The binder, an antibody Fv, covered a mixed surface on a DsrH/TusB family sulfur metabolism protein from Alteromonas: exposed strand edges, polar loops and one side of a helix. Every structure and outcome here was computed, and none has been checked by experiment.

Target sequence: MLYTIRHAQLVAWQKSILEKLTSNDCVIFAEDGVYCLREKVLSGNANVYAIKQDCVSRGIDTSKAELIDYDKWVTLSTIQQHWLNL

Starting design: VH: QVQLVQSGAEVKKPGASVKVSCKASGYTLTDSYINWVRQAPGQGLEWIGVIDFEDGDTWLDQKFKDRVTITVDKSTSTAYMELSSLRSEDTAVYYCARNRKTNSMLRYWGQGTLVTVSS VL: EIVLTQSPATLSLSPGERATLSCRASESDSESLPLMLNWFQQKPGQPPKLLIHANALLESGVPSRFSGSGSGTDFTLTISSLEPEDFAVYFCQQTYNYPRTFGGGTKVEIK

Here is the predicted structure of the unmutated complex.
Amino acid sequence: MLYTIRHAQLVAWQKSILEKLTSNDCVIFAEDGVYCLREKVLSGNANVYAIKQDCVSRGIDTSKAELIDYDKWVTLSTIQQHWLNL
Amino acid sequence: QVQLVQSGAEVKKPGASVKVSCKASGYTLTDSYINWVRQAPGQGLEWIGVIDFEDGDTWLDQKFKDRVTITVDKSTSTAYMELSSLRSEDTAVYYCARNRKTNSMLRYWGQGTLVTVSS
Amino acid sequence: EIVLTQSPATLSLSPGERATLSCRASESDSESLPLMLNWFQQKPGQPPKLLIHANALLESGVPSRFSGSGSGTDFTLTISSLEPEDFAVYFCQQTYNYPRTFGGGTKVEIK
């Protein structure tokens, strides 16, 4: 499943979902969601991505996620059958 | 610039052991998994196992479980793979490769270490 | 353990031709979860180089003539027009579970 995070803070139920993800899951931090990367993000075994433009424009350290552009986000969205905004 | 530098080539006799080192240069390995992969001459890639650099937890392919030990030394940013009871079919190039804990992408590879087991 | 079968073992082509490399997984839980593959290029005397992850996402610096596709158990690497530097061995890899496994490789060689 593709999980997209667009808000700067995660609440307890969102963190609980992310901690249980597997390698079949992808997590994308986009827009203000990239602010979550200032702290440790528990994402289980998921592949973790962040939108490069959103990180650069906000001065966010990207060591905790794979940087992708919007074109790669679209590609990833076509691979994953199910999407969820958290 | 992330670089993994491995120890030099080794020639061993059957029944011996070999220990290959993999040292990180230009970064720390604290958020890393270090994988070991081998390739016999003219053959494909064979995954051996992985270690969590932070806590030392390992996962090994069952084919190697009895003969392989993977360890880390955090103070030197170095991972080690030791293969015991060497056979001629263990002749291969041994690679270390790193992925971050947040993904499965083997983007950074060591240069490889040739281990030759003479019969 | 997931076994990856690559075909063909050898692909003999000329520069400018299209290369199509296949990777098939022996077992998939894809009825519930999609399998995701990485693709590597390897030249003699060099370590493998990651080209594509998550079936279709190109690594930085990889030319746009490379593309990946597929889902479930059937995956393809395509090189739209072969350049001299593309003659190499290509491996697929699954990262769904342990042990991690690679396909047997497809050698792309000059005709």
């Amino acid at each position: 499943m593709l999980y997209t995070i667009r808000h700067a803070q995660l609440v307890a139920w969102q963190k609980s979902i992310l901690e249980k993800l597997t390698s079949n899951d992808c997590v994308i931090f986009a827009e203000d969601g990239v602010y979550c990367l200032r702290e440790k993000v528990l994402s289980g075994n998921a592949n973790v991505y962040a939108i490069k433009q959103d990180c650069v424009s906000r001065g966010i350290d990207t060591s905790k996620a794979e940087l992708i552009d919007y074109d790669k986000w679209v590609t990833l969205s076509t691979i994953q059958q199910h999407w969820l905004n958290l | 610039q992330v670089q993994l530098v491995q120890s030099g080539a080794e020639v061993k006799k059957p029944g011996a052991s070999v220990k290959v080192s993999c040292k990180a240069s230009g970064y720390t390995l604290t958020d890393s998994y270090i994988n070991w992969v081998r390739q016999a001459p003219g053959q494909g890639l064979e995954w051996i196992g992985v270690i969590d650099f932070e806590d030392g937890d390992t996962w090994l392919d069952q084919k190697f479980k009895d003969r392989v030990t993977i360890t880390v030394d955090k103070s030197t940013s170095t991972a080690y793979m030791e293969l015991s009871s060497l056979r001629s079919e263990d002749t291969a190039v041994y690679y270390c490769a790193r992925n971050r804990k947040t993904n499965s992408m083997l983007r950074y590879w060591g240069q490889g270490t040739l281990v030759t087991v003479s019969s | 353990e997931i076994v990856l079968t690559q075909s063909p073992a050898t692909l003999s082509l000329s520069p400018g031709e299209r290369a199509t490399l296949s990777c098939r997984a022996s077992e998939s839980d894809s009825e519930s979860l999609p399998l995701m593959l990485n693709w590597f290029q390897q030249k003699p005397g060099q370590p493998p180089k990651l080209l594509i992850h998550a079936n279709a996402l190109l690594e930085s610096g990889v030319p746009s003539r490379f593309s990946g596709s597929g889902s479930g158990t059937d995956f393809t690497l395509t090189i739209s027009s072969l350049e001299p530097e593309d003659f190499a061995v290509y491996f697929c890899q699954q990262t769904y579970n342990y042990p991690r496994t690679f396909g047997g490789g497809t050698k792309v060689e000059i005709k």

Numbering runs sequentially along each chain, without an antibody numbering scheme. Binder residues are marked heavy-chain or light-chain, and unmarked residues belong to the target. At the start, CDR-H3 lay against Asn47, Val48 and the stretch from Ser63 to Glu66. The light chain covered Ser23, Asn24, Cys26, Tyr49 and the helix bearing Lys72, Thr75 and Leu76.

## Light-chain Leu33Ile

Benchmarked against the starting design, the light-chain Leu33Ile variant ranked about equally for predicted binding. In CDR-L1, leucine had rested against Asn24, whereas isoleucine found no lasting partner. That contact apparently contributed little, and the start remained the working design.

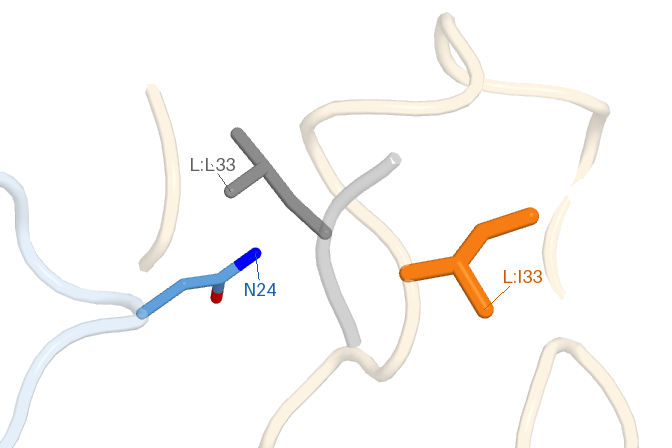
Light-chain Leu33Ile near target Asn24, with the old side chain gray, the new one orange and target residues blue. These views use one predicted model apiece and draw its polar contacts as dashes; the description keeps to bonds found in a majority of the models.

## Light-chain Thr95Tyr

Carrying light-chain Thr95Tyr, the binder was essentially unchanged in modelled binding. This CDR-L3 position went from grazing Ser23 to hydrogen bonding with it through the binder's backbone. Meanwhile, heavy-chain Asn103 and Ser104 each lost a contact with Asn47, and light-chain Leu57 left Leu76. Gain and losses may have cancelled, and the swap was not kept.

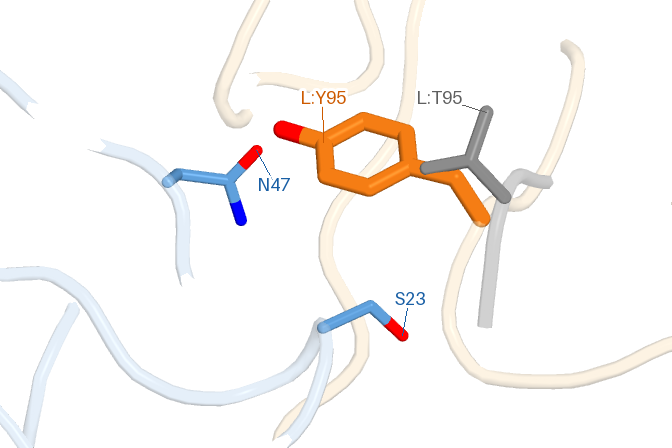
Light-chain Thr95Tyr with target Ser23 and Asn47.

## Heavy-chain Thr102Asp + Asn103Gly

When heavy-chain Thr102Asp + Asn103Gly went into the binder, predicted affinity fell. In CDR-H3, threonine had packed against Val48 and paired with it backbone to backbone, while asparagine lay against Asn47. The variant could not be docked reliably and was dropped. A charge beside backbone carbonyls or a loop loosened by glycine could each be responsible.

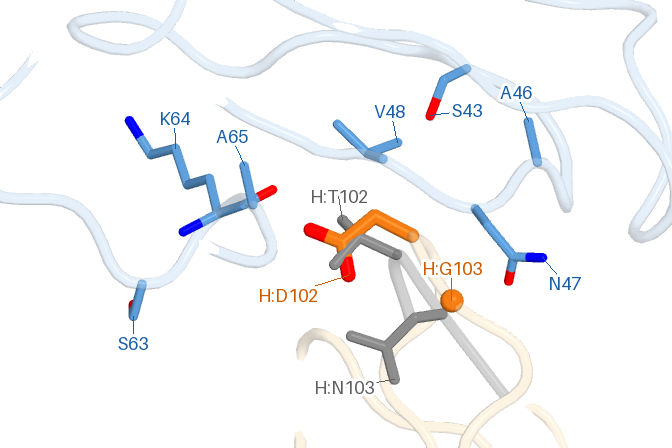
Heavy-chain Thr102Asp + Asn103Gly with target Ser43, Ala46, Asn47, Val48 and Ser63 to Ala65.

## Light-chain Leu57Trp

Light-chain Leu57Trp was expected to weaken binding and was set aside. The CDR-L2 leucine had fitted against Lys72, Thr75 and Leu76 on the helix. Tryptophan gave no trustworthy pose, perhaps because its rigid double ring was too large for that spot.

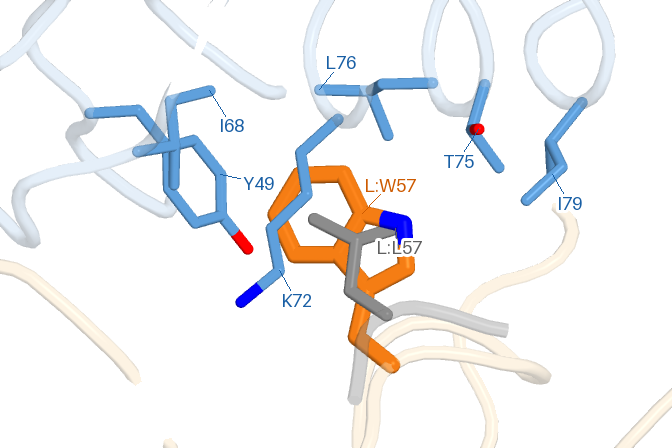
Light-chain Leu57Trp with target Tyr49, Ile68, Lys72, Thr75, Leu76 and Ile79.

## Light-chain Asn55Phe

The light-chain Asn55Phe variant's affinity was estimated to be higher than the working design's. Asparagine in CDR-L2 had only brushed Ile79, but phenylalanine packed against both Thr75 and Ile79, plausibly a better match for this nonpolar part of the helix.

The binder also shifted, bringing light-chain Ser32 onto Asn24, light-chain Pro34 onto Ile79 and light-chain Leu35 onto Cys26. Light-chain Met36 left Cys26, and heavy-chain Ser104 lost a hydrogen bond to Asn47. This became the working design.

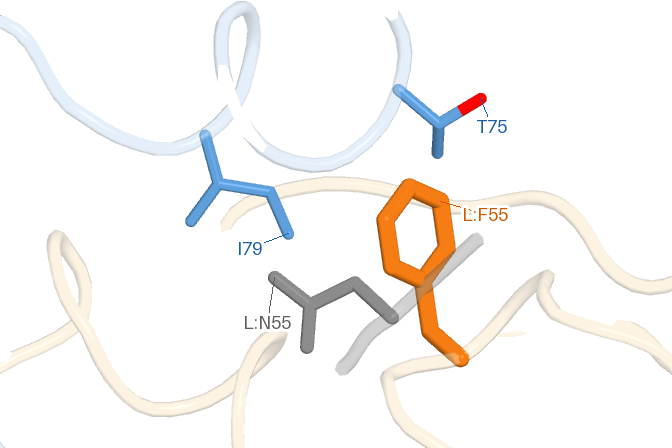
Light-chain Asn55Phe with target Thr75 and Ile79.

## Heavy-chain Thr102Asn + Asn103Ser

Set against the working design, heavy-chain Thr102Asn + Asn103Ser ranked higher for predicted binding. Heavy-chain Asn102 kept both kinds of contact with Val48 and exchanged threonine's hydrogen bond to the Lys64 backbone for bonds to the backbone of Ser43, Gly44 and Ala46. An amide, which both donates and accepts hydrogen bonds, suits such an exposed loop. Heavy-chain Ser103 preserved its predecessor's bond to Glu66.

Heavy-chain Ser104 regained its bond to Asn47, while light-chain contacts around Ser23 and Asn24 rearranged. Both swaps were carried forward, and their separate contributions were unresolved.

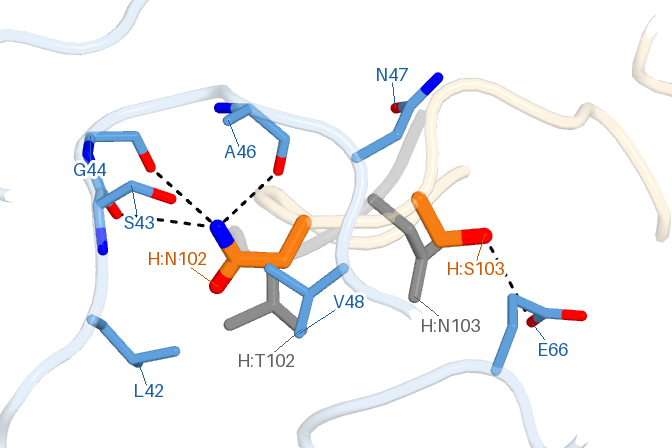
Heavy-chain Thr102Asn + Asn103Ser with target Leu42 to Gly44, Ala46 to Val48 and Glu66.

## Light-chain Leu33Pro

With light-chain Leu33Pro, the binder was impaired in modelled binding. Leucine by now had no stable contact, and proline merely skimmed Asn24. The pose moved, however: heavy-chain Arg100 lost a salt bridge with Glu66, and heavy-chain Asn102 lost its bonds to Gly44 and Ala46, despite gaining one to Ser43. Since isoleucine had been tolerated here, proline's constraint on the CDR-L1 backbone was a plausible cause. Leucine stayed.

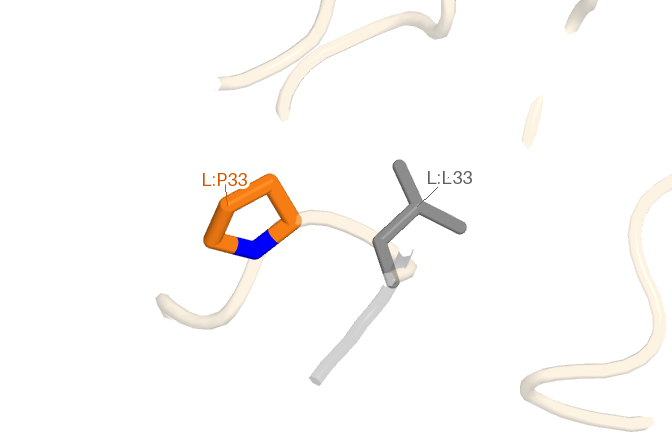
Light-chain Leu33Pro, with the old binder laid onto the new pose and no target residue close enough to draw.

## Heavy-chain Arg107Met + light-chain Tyr96Trp

Putting heavy-chain Arg107Met + light-chain Tyr96Trp into the binder made predicted affinity fall sharply. The CDR-H3 arginine had formed a salt bridge with Glu66, and the CDR-L3 tyrosine had lain against Asn24. No dependable pose emerged. Methionine cannot supply the charge pair and tryptophan needs more room, so either may have hurt. Neither was kept.

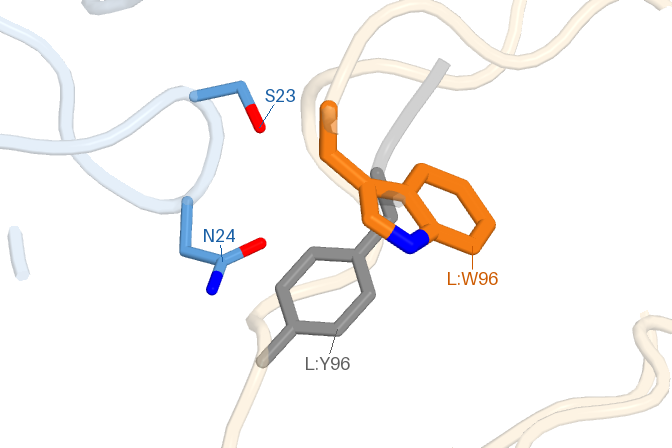
Light-chain Tyr96Trp with target Ser23 and Asn24.

## Heavy-chain Asn102Met

Heavy-chain Asn102Met was expected to weaken binding greatly and was discarded. Methionine retained the backbone pairing and packing with Val48 and added packing on Val41, but gave up the hydrogen bonds to Ser43, Gly44 and Ala46. This single swap suggested that polar contacts with that loop were worth much more than extra hydrophobic bulk.

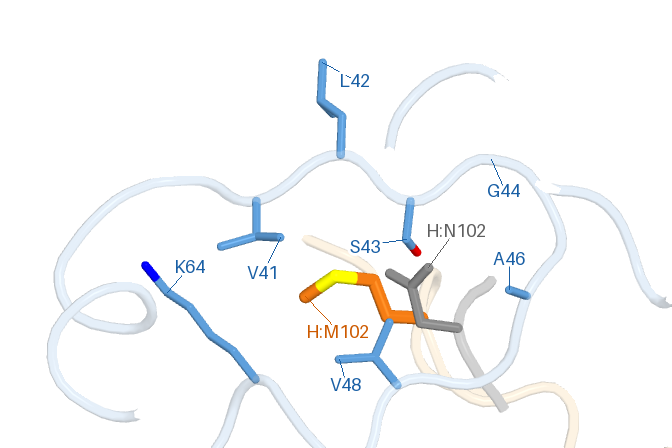
Heavy-chain Asn102Met with target Val41 to Gly44, Ala46, Val48 and Lys64.

## Light-chain Met36Asn

Affinity with light-chain Met36Asn was estimated to exceed that of the working design. Methionine in CDR-L1 had spread across Asn24, Asp25, Cys26 and Asn47, whereas asparagine hydrogen bonded to the Ser23 backbone. A short amide probably suited this largely polar patch better than a long nonpolar chain.

Heavy-chain Met105 also settled against Asn47, and heavy-chain Asn102 traded its Gly44 and Ala46 bonds for bonds to the Val41 backbone and Ser43 side chain. The swap was carried forward.

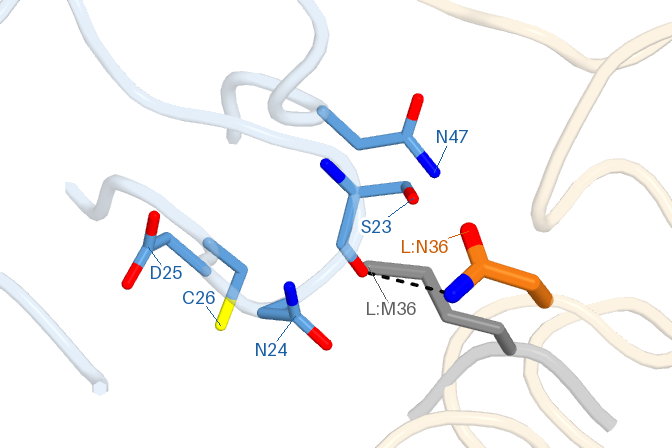
Light-chain Met36Asn with target Ser23 to Cys26 and Asn47.

## Heavy-chain Arg107Asn + light-chain Ala56Asn

Compared with the working design, heavy-chain Arg107Asn + light-chain Ala56Asn ranked far lower for predicted binding, and it was dropped. The swaps removed the arginine that paired with Glu66 and enlarged a CDR-L2 alanine that grazed Thr75. The resulting pose was too uncertain to interpret. Both variants lacking this arginine fared badly, hinting that its charge mattered, although each carried a second swap.

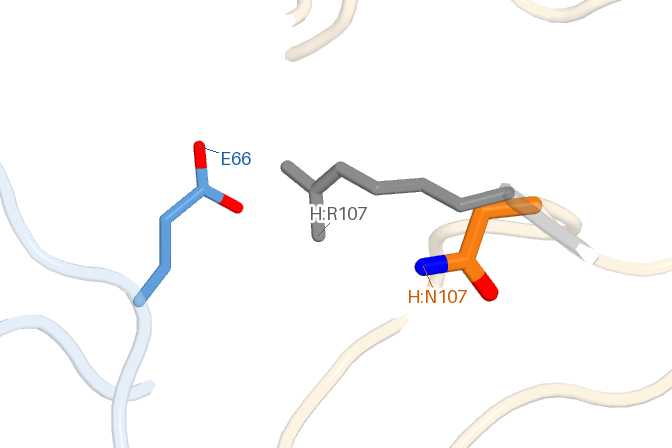
Heavy-chain Arg107Asn with target Glu66.

## Light-chain Leu35Ile + Ala54Lys

Carrying light-chain Leu35Ile + Ala54Lys, the binder was severely impaired in modelled binding. The CDR-L1 leucine had packed against Cys26, Ile79 and Gln80, and the CDR-L2 alanine had sat just within reach of Tyr49, Leu76 and Ile79. No reliable complex was obtained. A long, charged lysine may have crowded that nonpolar space, or isoleucine's different branching may have spoiled the fit. Both were left behind.

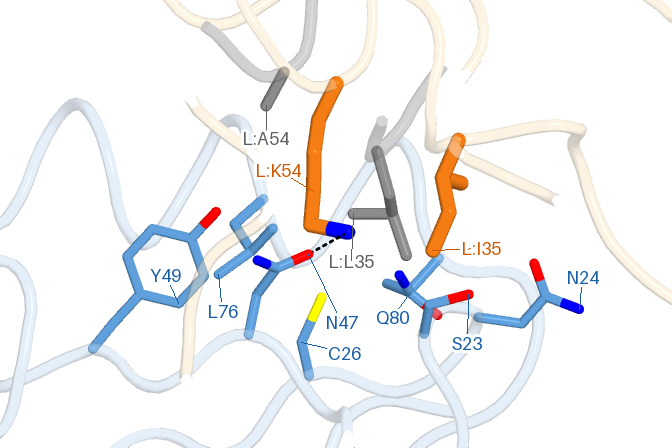
Light-chain Leu35Ile + Ala54Lys with target Ser23, Asn24, Cys26, Asn47, Tyr49, Leu76 and Gln80.

## Light-chain Asp29Asn + Ala56Pro

When light-chain Asp29Asn + Ala56Pro was introduced, computed affinity dropped steeply. The CDR-L1 asparagine brushed Asn24 just as aspartate had, proline packed more fully on Thr75 than alanine, and light-chain Tyr96 lost its packing on Asn24. These modest changes did not explain so large a fall. The pair was not retained.

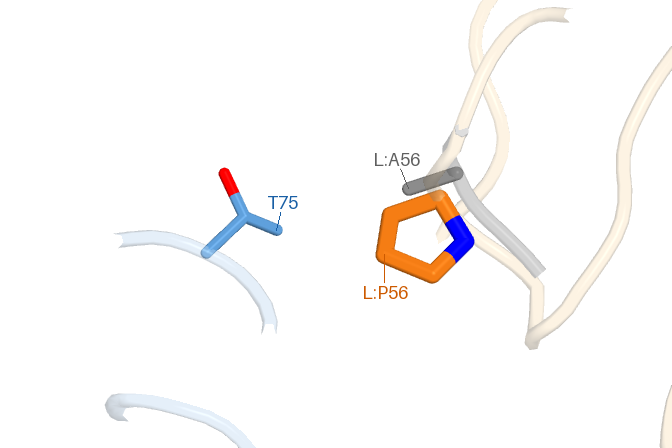
Light-chain Ala56Pro with target Thr75.

## Heavy-chain Lys101Tyr + light-chain Pro99Leu

Heavy-chain Lys101Tyr + light-chain Pro99Leu was predicted to strengthen binding greatly. The CDR-H3 lysine had made no lasting contact, whereas tyrosine packed against Lys40 and Leu42, and heavy-chain Asp31 gained a salt bridge with Lys40. Replacing a positive charge with a ring plausibly suited both target side chains.

Light-chain position 99, in CDR-L3, had no steady contact with either side chain, but the swap may have reshaped its loop: light-chain Asn97 and Asn36 gained contacts with Ser23 as light-chain Tyr96 loosened its hold on Ser23 and Asn24. The pair entered the working design, with neither swap tested alone.

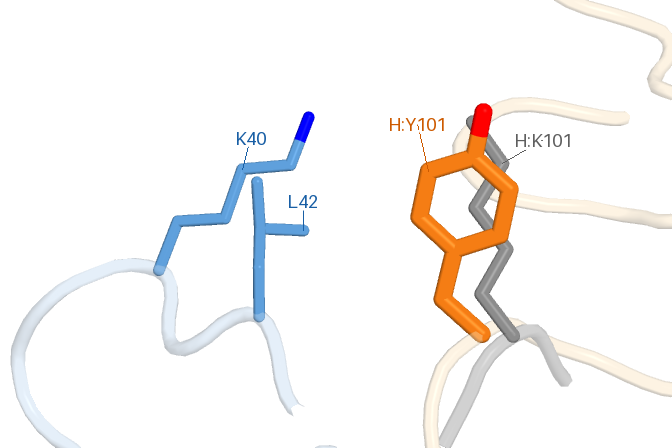
Heavy-chain Lys101Tyr with target Lys40 and Leu42.

## Light-chain Tyr96Arg

The light-chain Tyr96Arg variant's affinity was estimated to be lower than the working design's, so tyrosine stayed. It had only lightly touched Ser23 and Asn24. Arginine grazed Ser23 alone, and light-chain Asn36 stopped packing there. The tyrosine may have supported neighbouring residues more than it held the target directly.

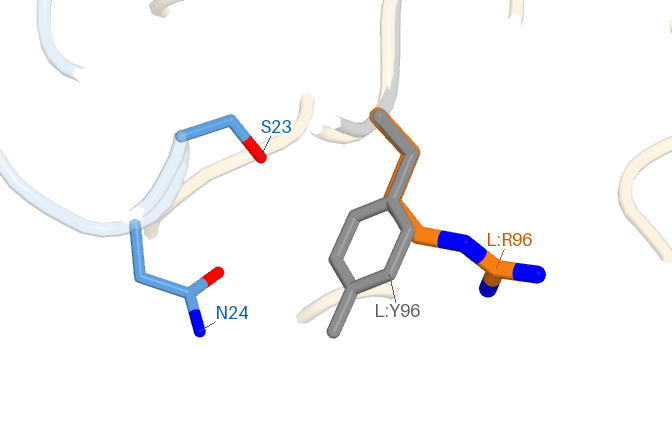
Light-chain Tyr96Arg with target Ser23 and Asn24.

## The resulting design and what the target favored

The best design combined heavy-chain Lys101Tyr + Thr102Asn + Asn103Ser with light-chain Met36Asn + Asn55Phe + Pro99Leu. Its predicted binding was far better than the start's, and its interface was modelled with confidence.

Final design: VH: QVQLVQSGAEVKKPGASVKVSCKASGYTLTDSYINWVRQAPGQGLEWIGVIDFEDGDTWLDQKFKDRVTITVDKSTSTAYMELSSLRSEDTAVYYCARNRYNSSMLRYWGQGTLVTVSS VL: EIVLTQSPATLSLSPGERATLSCRASESDSESLPLNLNWFQQKPGQPPKLLIHAFALLESGVPSRFSGSGSGTDFTLTISSLEPEDFAVYFCQQTYNYLRTFGGGTKVEIK

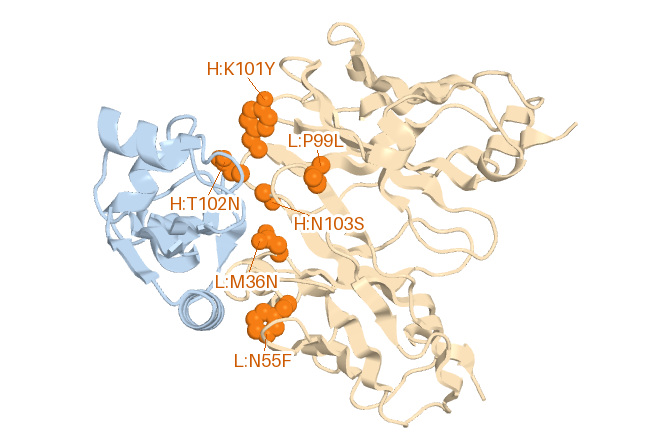
The final complex, with the target pale blue, the binder pale orange and side chains changed from the start shown as orange spheres.

On the heavy chain, the predictions favored an amide at 102, bonding to the Val41 to Ser43 loop while its backbone paired with Val48. The best design also placed a ring at heavy-chain 101 and an acid at heavy-chain 31 by Lys40. Heavy-chain Arg100, Ser103 and Arg107 met Glu66 with positive charges and a hydroxyl, while heavy-chain Ser104 and Met105 held Asn47.

On the light chain, the predictions favored nonpolar side chains toward the helix, with phenylalanine at 55 and leucines at 35 and 57, and asparagines at 36 and 97 toward Ser23. Light-chain His53 stayed bonded to Tyr49.

They disfavored methionine at heavy-chain 102, and tryptophan at 57, proline at 33 and arginine at 96 on the light chain. More tentatively, since the evidence came from paired swaps, they argued against removing heavy-chain Arg107 or enlarging light-chain Ala54 and Ala56.